Redesigning a minibinder for a Burkholderiaceae DNA repair protein

A binder for this site had to cover nonpolar side chains while accommodating the charged groups around them and the backbone of an exposed strand. The target, a DNA repair protein from Burkholderiaceae or possibly one domain of it, presented that strand beside a helix. The structures and binding outcomes described here were all predicted, and none rested on an experimental measurement.

Target sequence: MNVMTIGGFKAVLSFDPEAEKFRGKFVGLTGEVSFEAADVPALQRAGELALHAFLADCQRRGVAPAWEFTGELTVVIPPRIHEAAAIAAAATGVSLDQWVTEVLQDAAEAAIGPMTR

Starting binder, 74 residues: GLRYRVTTEPFPDGETVIVIVDDRGDRMTAAFILEPDAVTVTIADDGRATIEAEYLDDDGEVDERVTVTLPPPR

Predicted structure:
């Protein structure tokens, strides 16, 4: 998984083979902040520059820089998937909320590594 | 629509600050700890400003590019 931590914030990385550039985009900020460079050290510097510019604006205007993840999520899923999840939760003796939480946790850890919570 | 003025201001720590002020006096800023070689500012109809800064290497090629979209003024 291509994730970089810069200044305590996470950025998702990708490589564009046509442009021969690395790209990064921060996740969890209240604005859109992206950066690109030809190599990883330059990408780190670009990300630091991008993040600093965004945070400075937030500080000056009194705007929260980070999105607040409350744990509340609303999704629309195919009815068959909804039914299957409900059946699976019941079969294992947990609430639908708990079942979904465990699935999301397992999937996230598989993608980005173990979580501290 | 609104007209905008874009200026560069120095900061005590040596930062270069791009300041965007609309006709109502509302401000948006981006502060760069290194002065960009080139800056492009695009402002959307809702007032969101996108600031693209480029830094060149010793050969004059783009080494880094930074894109920040700021929330609109209140």
């Amino acid at each position: 998984m291509n994730v970089m931590t810069i200044g305590g914030f996470k950025a998702v990385l990708s490589f564009d083979p046509e442009a021969e550039k690395f790209r990064g985009k921060f996740v969890g900020l209240t604005g859109e902040v992206s950066f690109e460079a030809a190599d990883v050290p330059a990408l780190q510097r670009a990300g630091e520059l991008a993040l600093h510019a965004f945070l400075a604006d937030c500080q000056r205007r009194g705007v929260a820089p980070a999105w607040e993840f409350t744990g509340e999520l609303t999704v629309v899923i195919p009815p068959r998937i909804h039914e299957a999840a409900a059946i699976a939760a019941a079969a294992t003796g947990v609430s639908l909320d708990q079942w979904v939480t465990e699935v999301l946790q397992d999937a996230a850890e598989a993608a980005i590594g173990p979580m501290t919570r | 629509g609104l007209r905008y003025r874009v200026t560069t201001e120095p900061f005590p720590d040596g930062e270069t600050v791009i300041v965007i002020v609309d006709d109502r006096g509302d401000r948006m800023t981006a502060a760069f700890i290194l002065e960009p070689d080139a800056v492009t500012v695009t402002i959307a109809d809702d007032g969101r400003a996108t600031i693209e800064a480029e830094y060149l290497d010793d050969d004059g090629e783009v080494d880094e590019r930074v894109t920040v979209t700021l929330p609109p003024p209140r």

At the start, the binder's sixth strand made backbone hydrogen bonds with target Glu32, Ser34 and Glu36, while its third strand and the following loop lay against the helix. Each step altered the best design so far, and swaps always refer to binder positions.

1. The L34E swap replaced a loop leucine that rested against target Leu49. It was predicted to impair binding and was dropped. The variant had no reliable pose, but putting a charge beside a leucine may have been costly in this background.

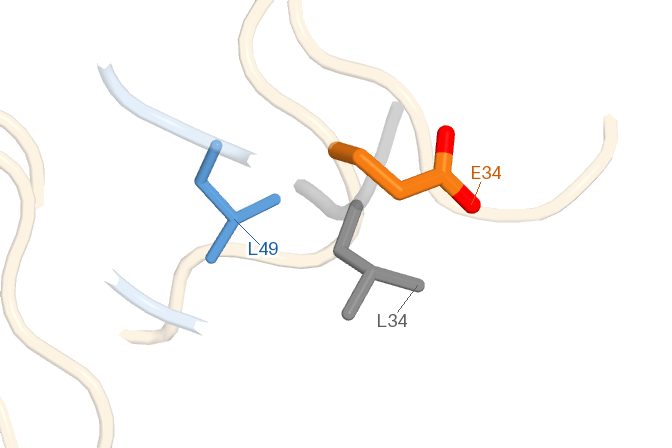
L34E near target Leu49, with the variant laid onto the earlier pose, the old side chain gray, the new one orange and the target blue. Dashes in these pictures mark polar contacts in a single prediction; the text counts only contacts that most of the models share.

2. In the third strand, A31W replaced an alanine that only grazed target His52, Ala53, Ala56 and Arg60. The result was inferior by the score, so the starting design stayed. No dependable complex emerged, possibly because the indole ring was too large to fit so near the helix.

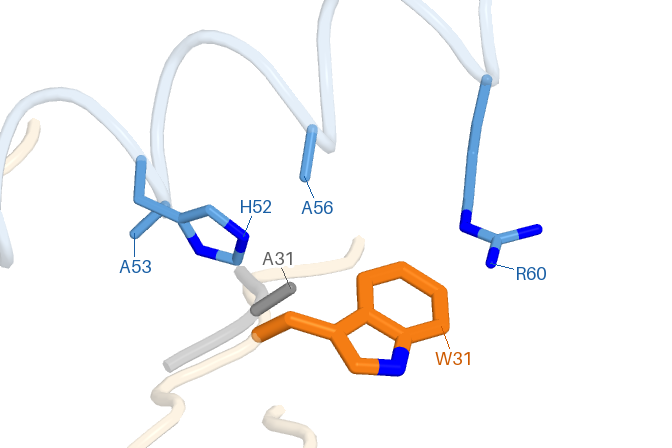
A31W with target His52, Ala53, Ala56 and Arg60.

3. In the sixth strand, E64I replaced a glutamate that lay against target Ala42 and Ala46 and formed a salt bridge with Arg45. It was predicted to boost binding greatly and gave the new best design so far. Ile64 packed against target Ala46 without the salt bridge, and binder Arg27 came near the like charge of target Arg60. This alanine-lined patch probably suited a hydrocarbon better than a carboxylate, which is costly to strip of water.

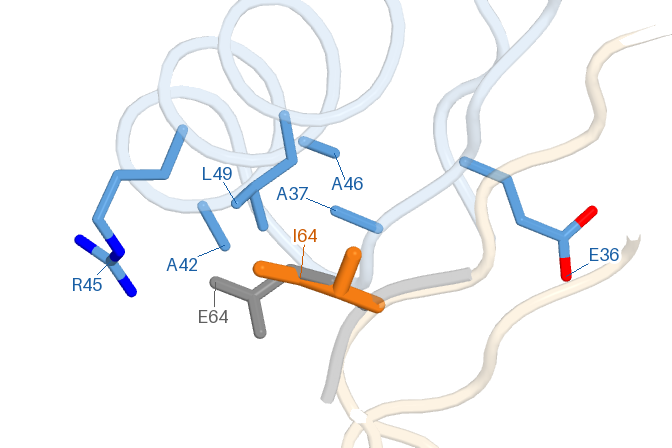
E64I with target Ala42, Arg45, Ala46 and Leu49.

4. The swaps A31L and L34F replaced an alanine lightly touching target His52, Ala53 and Ala56 and the leucine on target Leu49. Predicted to be very harmful, they were discarded. Leu31 took over the contact with target Ala53 from binder Phe32, Phe34 scarcely reached target Leu49, and binder Thr29 lost its backbone bond to target Asp57. The added bulk seemed to displace the third strand, though neither swap could be blamed alone.

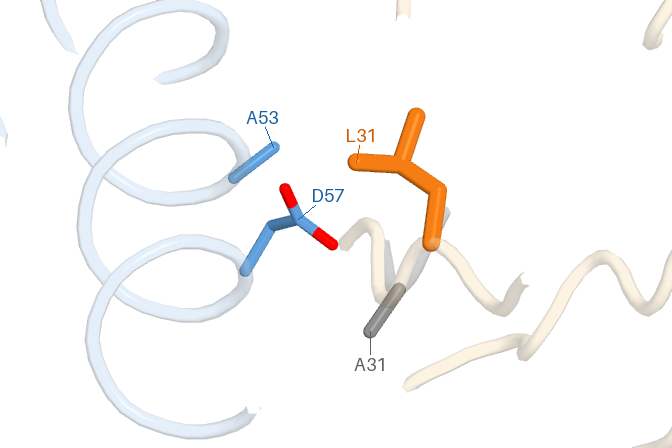
A31L with target Ala53 and Asp57, the old binder laid onto the new pose.

5. Next came M28P and T29I. Met28 had brushed target Asp57 and Arg61, while Thr29 made a backbone hydrogen bond to Asp57 and leaned on target Arg60. The pair was far inferior by the score and was set aside. Although no trustworthy pose was available, proline lacks an amide hydrogen and could have disrupted the strand.

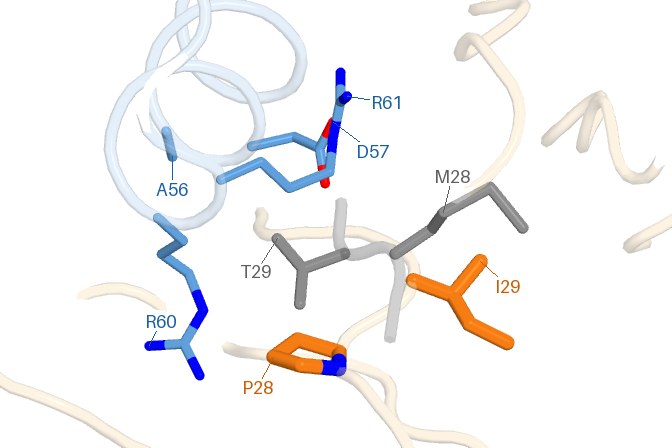
T29I and M28P with target Ala56, Asp57, Arg60 and Arg61.

6. Two loop swaps, I33S and V62Q, replaced an isoleucine covering target Leu49 and His52 and a valine with a backbone hydrogen bond to target Lys21. They were predicted to diminish binding and were not kept. Gln62 retained that bond and added one to target Glu36, but Ser33 made only faint contact. Lost nonpolar packing probably outweighed the polar gain.

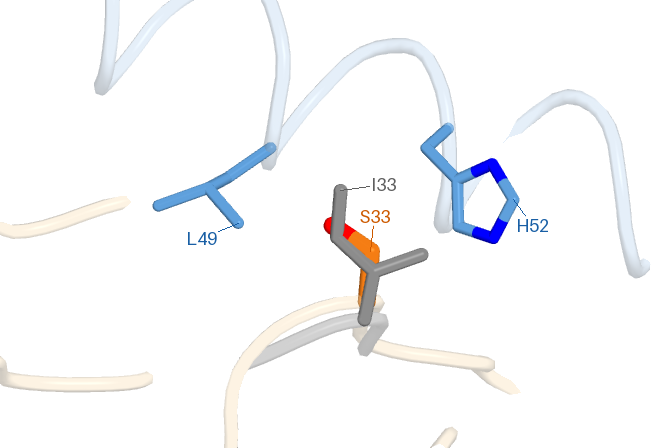
I33S with target Leu49 and His52.

7. This step combined F32V and I64Q, at residues that sat against target Ala53 and Ala46, respectively. The combination was predicted to impair binding severely and was rejected. The binder could not be placed with confidence. Shrinking one nonpolar side chain and making another polar may have left the helix's alanines poorly covered.

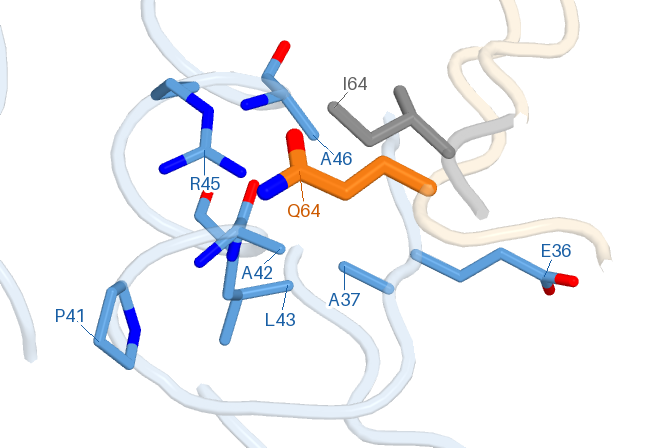
I64Q with target Ala42, Arg45 and Ala46, the variant laid onto the earlier pose.

8. In the fifth strand, Y55Q replaced a tyrosine lying against target Leu49. This single swap was predicted to be very harmful, and Tyr55 stayed. No reliable pose remained, suggesting that the ring was needed to cover the leucine, support the binder's fold, or both.

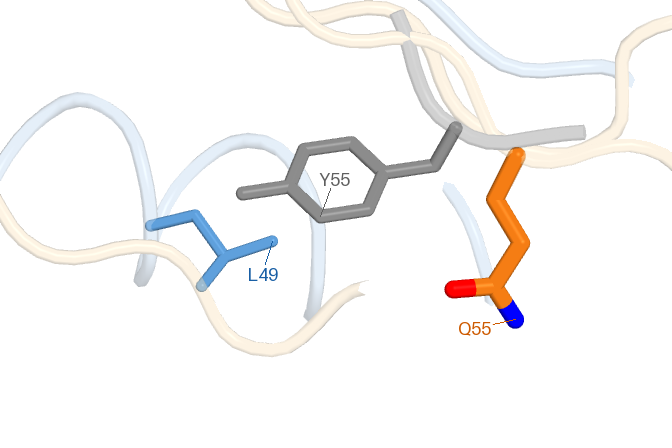
Y55Q with target Leu49.

9. The pair M28F and I64G changed the methionine skimming target Asp57 and Arg61 and the isoleucine on target Ala46. By the score the variant was far inferior, and it was dropped. Its placement was uncertain. Glycine offers no side chain and favors strands poorly, which made it a plausible cause, although Phe28 may have contributed.

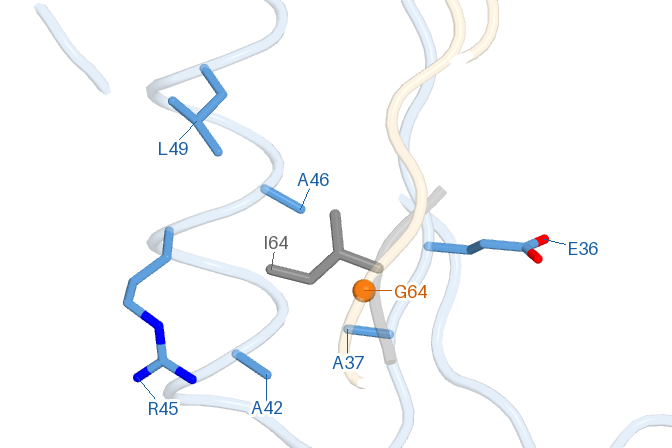
I64G with target Ala42, Arg45, Ala46 and Leu49.

10. At opposite ends of the sixth strand, D63Y replaced an aspartate loosely touching target Ala38 and its surroundings, and L70R replaced a leucine against target Asp57. Together they were predicted to diminish binding, so neither was kept. Tyr63 paired backbones with target Ala38 and packed against it and Ala42. Arg70 lay against target Arg61, which lost its hydrogen bonds to the backbone of binder Pro71 and Pro72. That loss may have outweighed the new contacts.

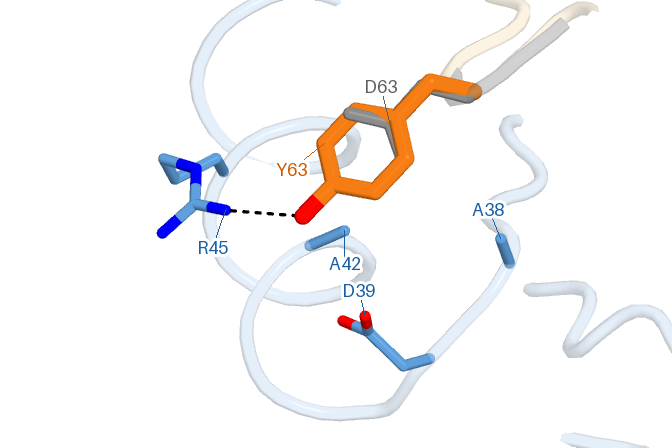
D63Y with target Ala38, Asp39, Ala42 and Arg45.

11. The swaps T67Q and T69N replaced threonines whose backbones paired with target Ser34 and Glu32. They were predicted to impair binding greatly and were discarded. No convincing complex was obtained. Threonine's branched side chain favors an extended backbone, so losing both may have loosened the pairing strand.

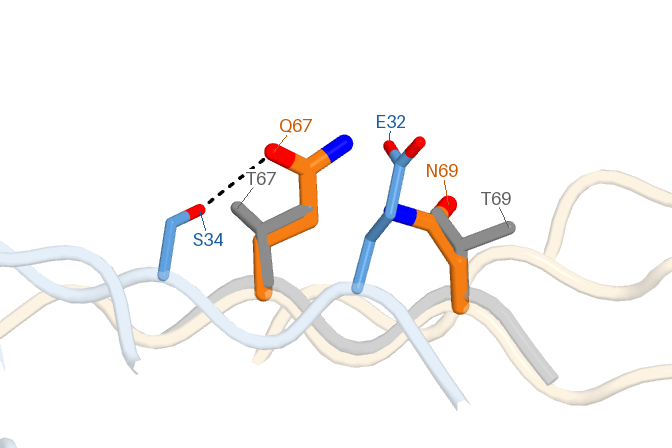
T67Q and T69N with target Glu32 and Ser34.

12. With I33S and L70S, serines replaced the isoleucine on target Leu49 and His52 and the leucine on target Asp57. The variant was far inferior by the score and went no further. Ser33 retained only the His52 contact, Ser70 just reached target Arg61, and binder Pro72 lost its bond to that arginine. New salt bridges elsewhere apparently could not make up for the reduced packing.

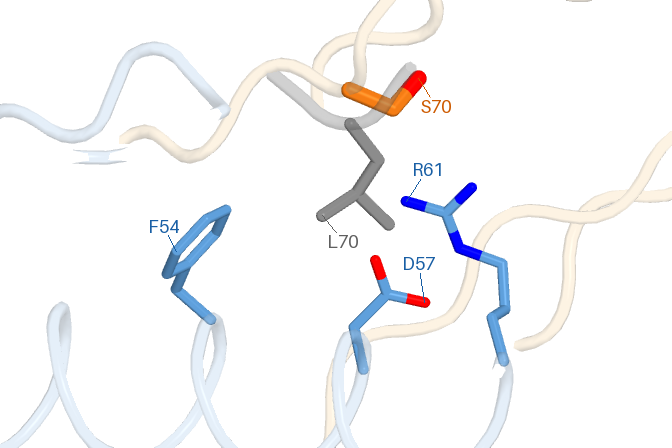
L70S with target Phe54, Asp57 and Arg61.

13. With V19E and L34E, glutamates replaced a second-strand valine lacking any steady target contact and the leucine on target Leu49. The pair was predicted to improve binding and was carried forward. Glu19 formed a salt bridge with target Arg60, and Glu34 formed one with target Arg45 while still touching Leu49. Binder Asp63 gained a backbone bond with target Ala38, and binder Ile64 packed more broadly. Why L34E fared differently than in step 1 was uncertain: removing binder Glu64 may have freed Arg45 for a new partner, or Glu19 may have supplied the gain.

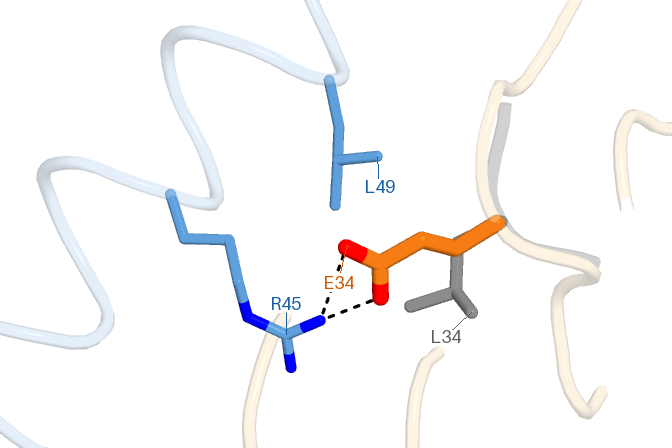
L34E with target Arg45 and Leu49.

14. The swaps E34L and I64V changed the glutamate contacting target Arg45 and Leu49 and the isoleucine now spanning target Ala42, Arg45, Ala46 and Leu49. They were predicted to be harmful and were not adopted. Leu34 touched Leu49 but offered no salt bridge, Val64 packed only against Ala46, and binder Asp63 lost its backbone bond. Either the missing charge or the shorter side chain could have been responsible.

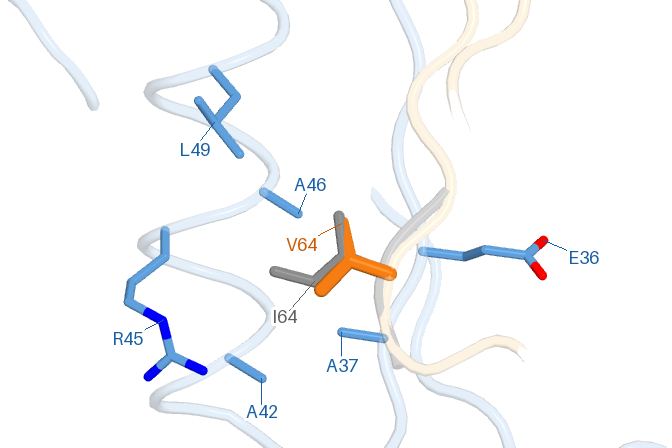
I64V with target Ala42, Arg45, Ala46 and Leu49.

15. Next, A31S and T69H altered residues whose backbones bonded with those of target Ala53 and Glu32, respectively. The design was far inferior by the score and was rejected. Both bonds survived and His69 packed against Glu32, although binder Leu70 lost touch with target Phe54. These modest changes did not explain so large a decline.

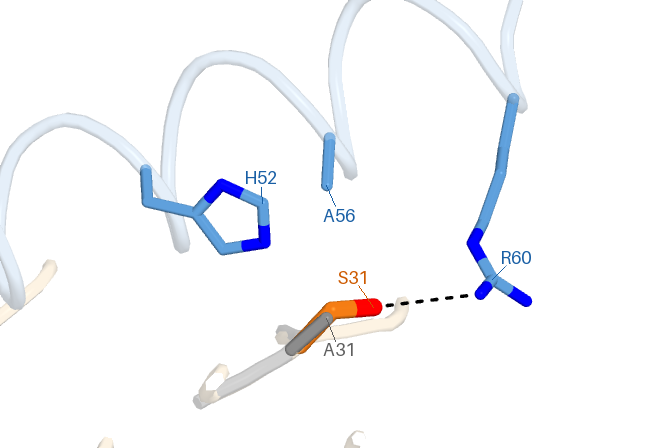
A31S with target His52, Ala56 and Arg60.

16. The adjacent swaps A30L and A31I replaced one alanine that grazed target Ala53 and another that bonded with its backbone. They were predicted to diminish binding sharply, and both alanines stayed. Leu30 found no steady contact, while Ile31 met target Ala56 and Arg60 without the backbone bond. Binder Glu19 also lost its salt bridge. Larger side chains probably pushed the strand out of position.

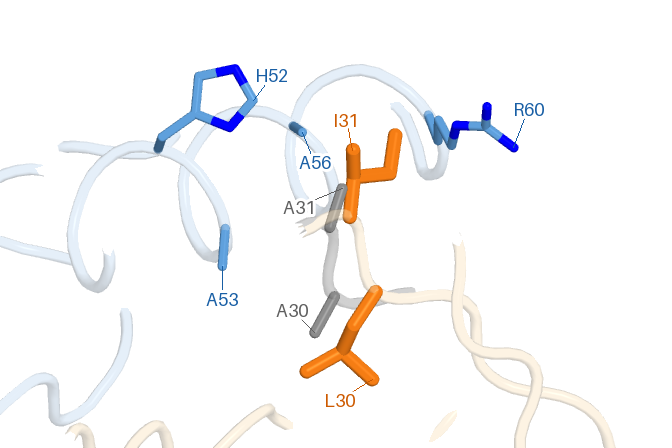
A31I and A30L with target His52, Ala53, Ala56 and Arg60.

17. The pair P10R and I33P replaced a first-strand proline with no lasting target contact and the loop isoleucine on target Leu49 and His52. Predicted to be helpful, both entered the best design so far. Arg10 made no steady contact, and Pro33 kept the isoleucine's partners. Binder Ala31 gained a backbone hydrogen bond to target His52, while binder Glu34 left target Leu49. Proline may have stiffened the loop while retaining packing that serine lost, but its effect was not isolated.

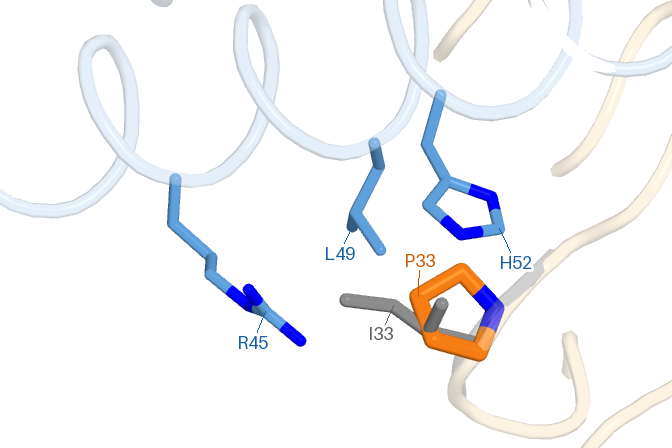
I33P with target Arg45, Leu49 and His52.

18. The swaps R27Y and T67M replaced the arginine near target Arg60 and the threonine paired with target Ser34. They were predicted to be harmless but brought no clear gain, and were not kept. Tyr27 bonded to the backbone of Arg60 and lay against it and target Arg61, while Met67 preserved the strand pairing. The contacts did not explain why removing a like charge yielded nothing, though the swaps might have offset each other.

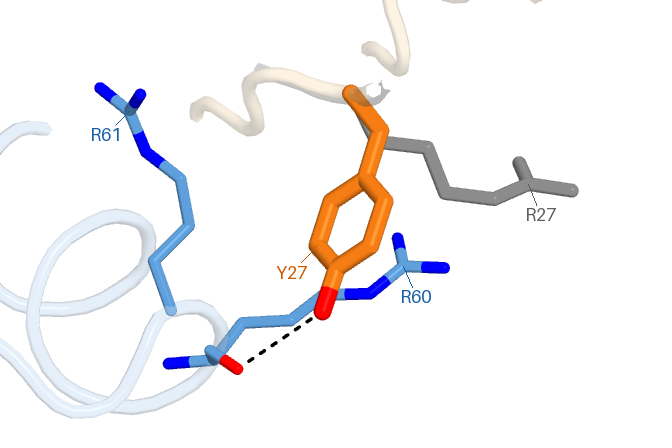
R27Y with target Arg60 and Arg61.

19. In the sixth strand, V66T replaced a valine nestled against target Ala46, Leu49 and Ala50. The variant was about level by the score, so Val66 stayed. Thr66 still met Leu49 and Ala50, probably because threonine shares valine's branched shape.

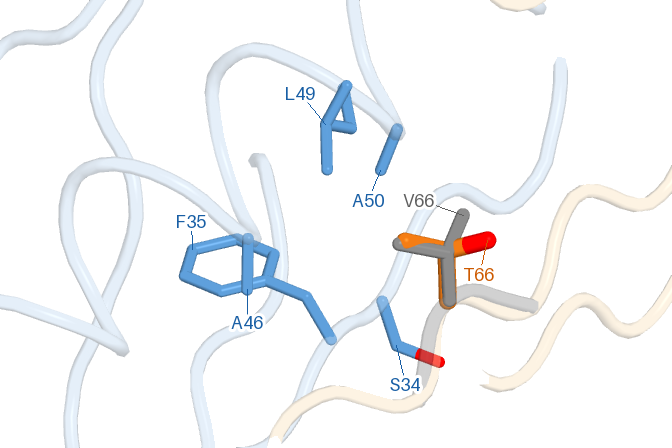
V66T with target Ala46, Leu49 and Ala50.

The best design overall came from step 17 and carried P10R, V19E, I33P, L34E and E64I. It was far superior to the start by the score, and its interface was predicted with confidence.

Final binder: GLRYRVTTERFPDGETVIEIVDDRGDRMTAAFPEEPDAVTVTIADDGRATIEAEYLDDDGEVDIRVTVTLPPPR

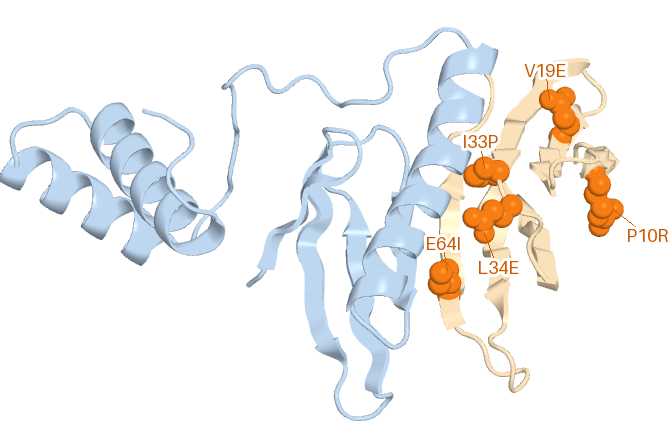
The whole final complex, with the target pale blue, the binder pale orange and side chains that differ from the start as orange spheres.

For this target, the predictions favored a binder strand whose positions 63, 65, 67 and 69 paired with the backbone of target Ala38, Glu36, Ser34 and Glu32. They also favored nonpolar cover for the helix from binder Phe32, Pro33, Tyr55, Ile64, Val66, Val68 and Leu70. Single swaps gave the clearest support to isoleucine at 64 and tyrosine at 55, while position 66 tolerated threonine. Glutamates at 19 and 34, facing target Arg60 and Arg45, were favored as a pair with binder Ile64 already in place.

The predictions disfavored every variant that enlarged binder Ala31, shrank Ile64 or made it polar, put serine at 33, or gave up Leu70 or Thr69, although most of those swaps came with a partner. The preferred binder kept a small side chain where its backbone approached the helix, covered the nonpolar center, and met the flanking arginines with acidic side chains.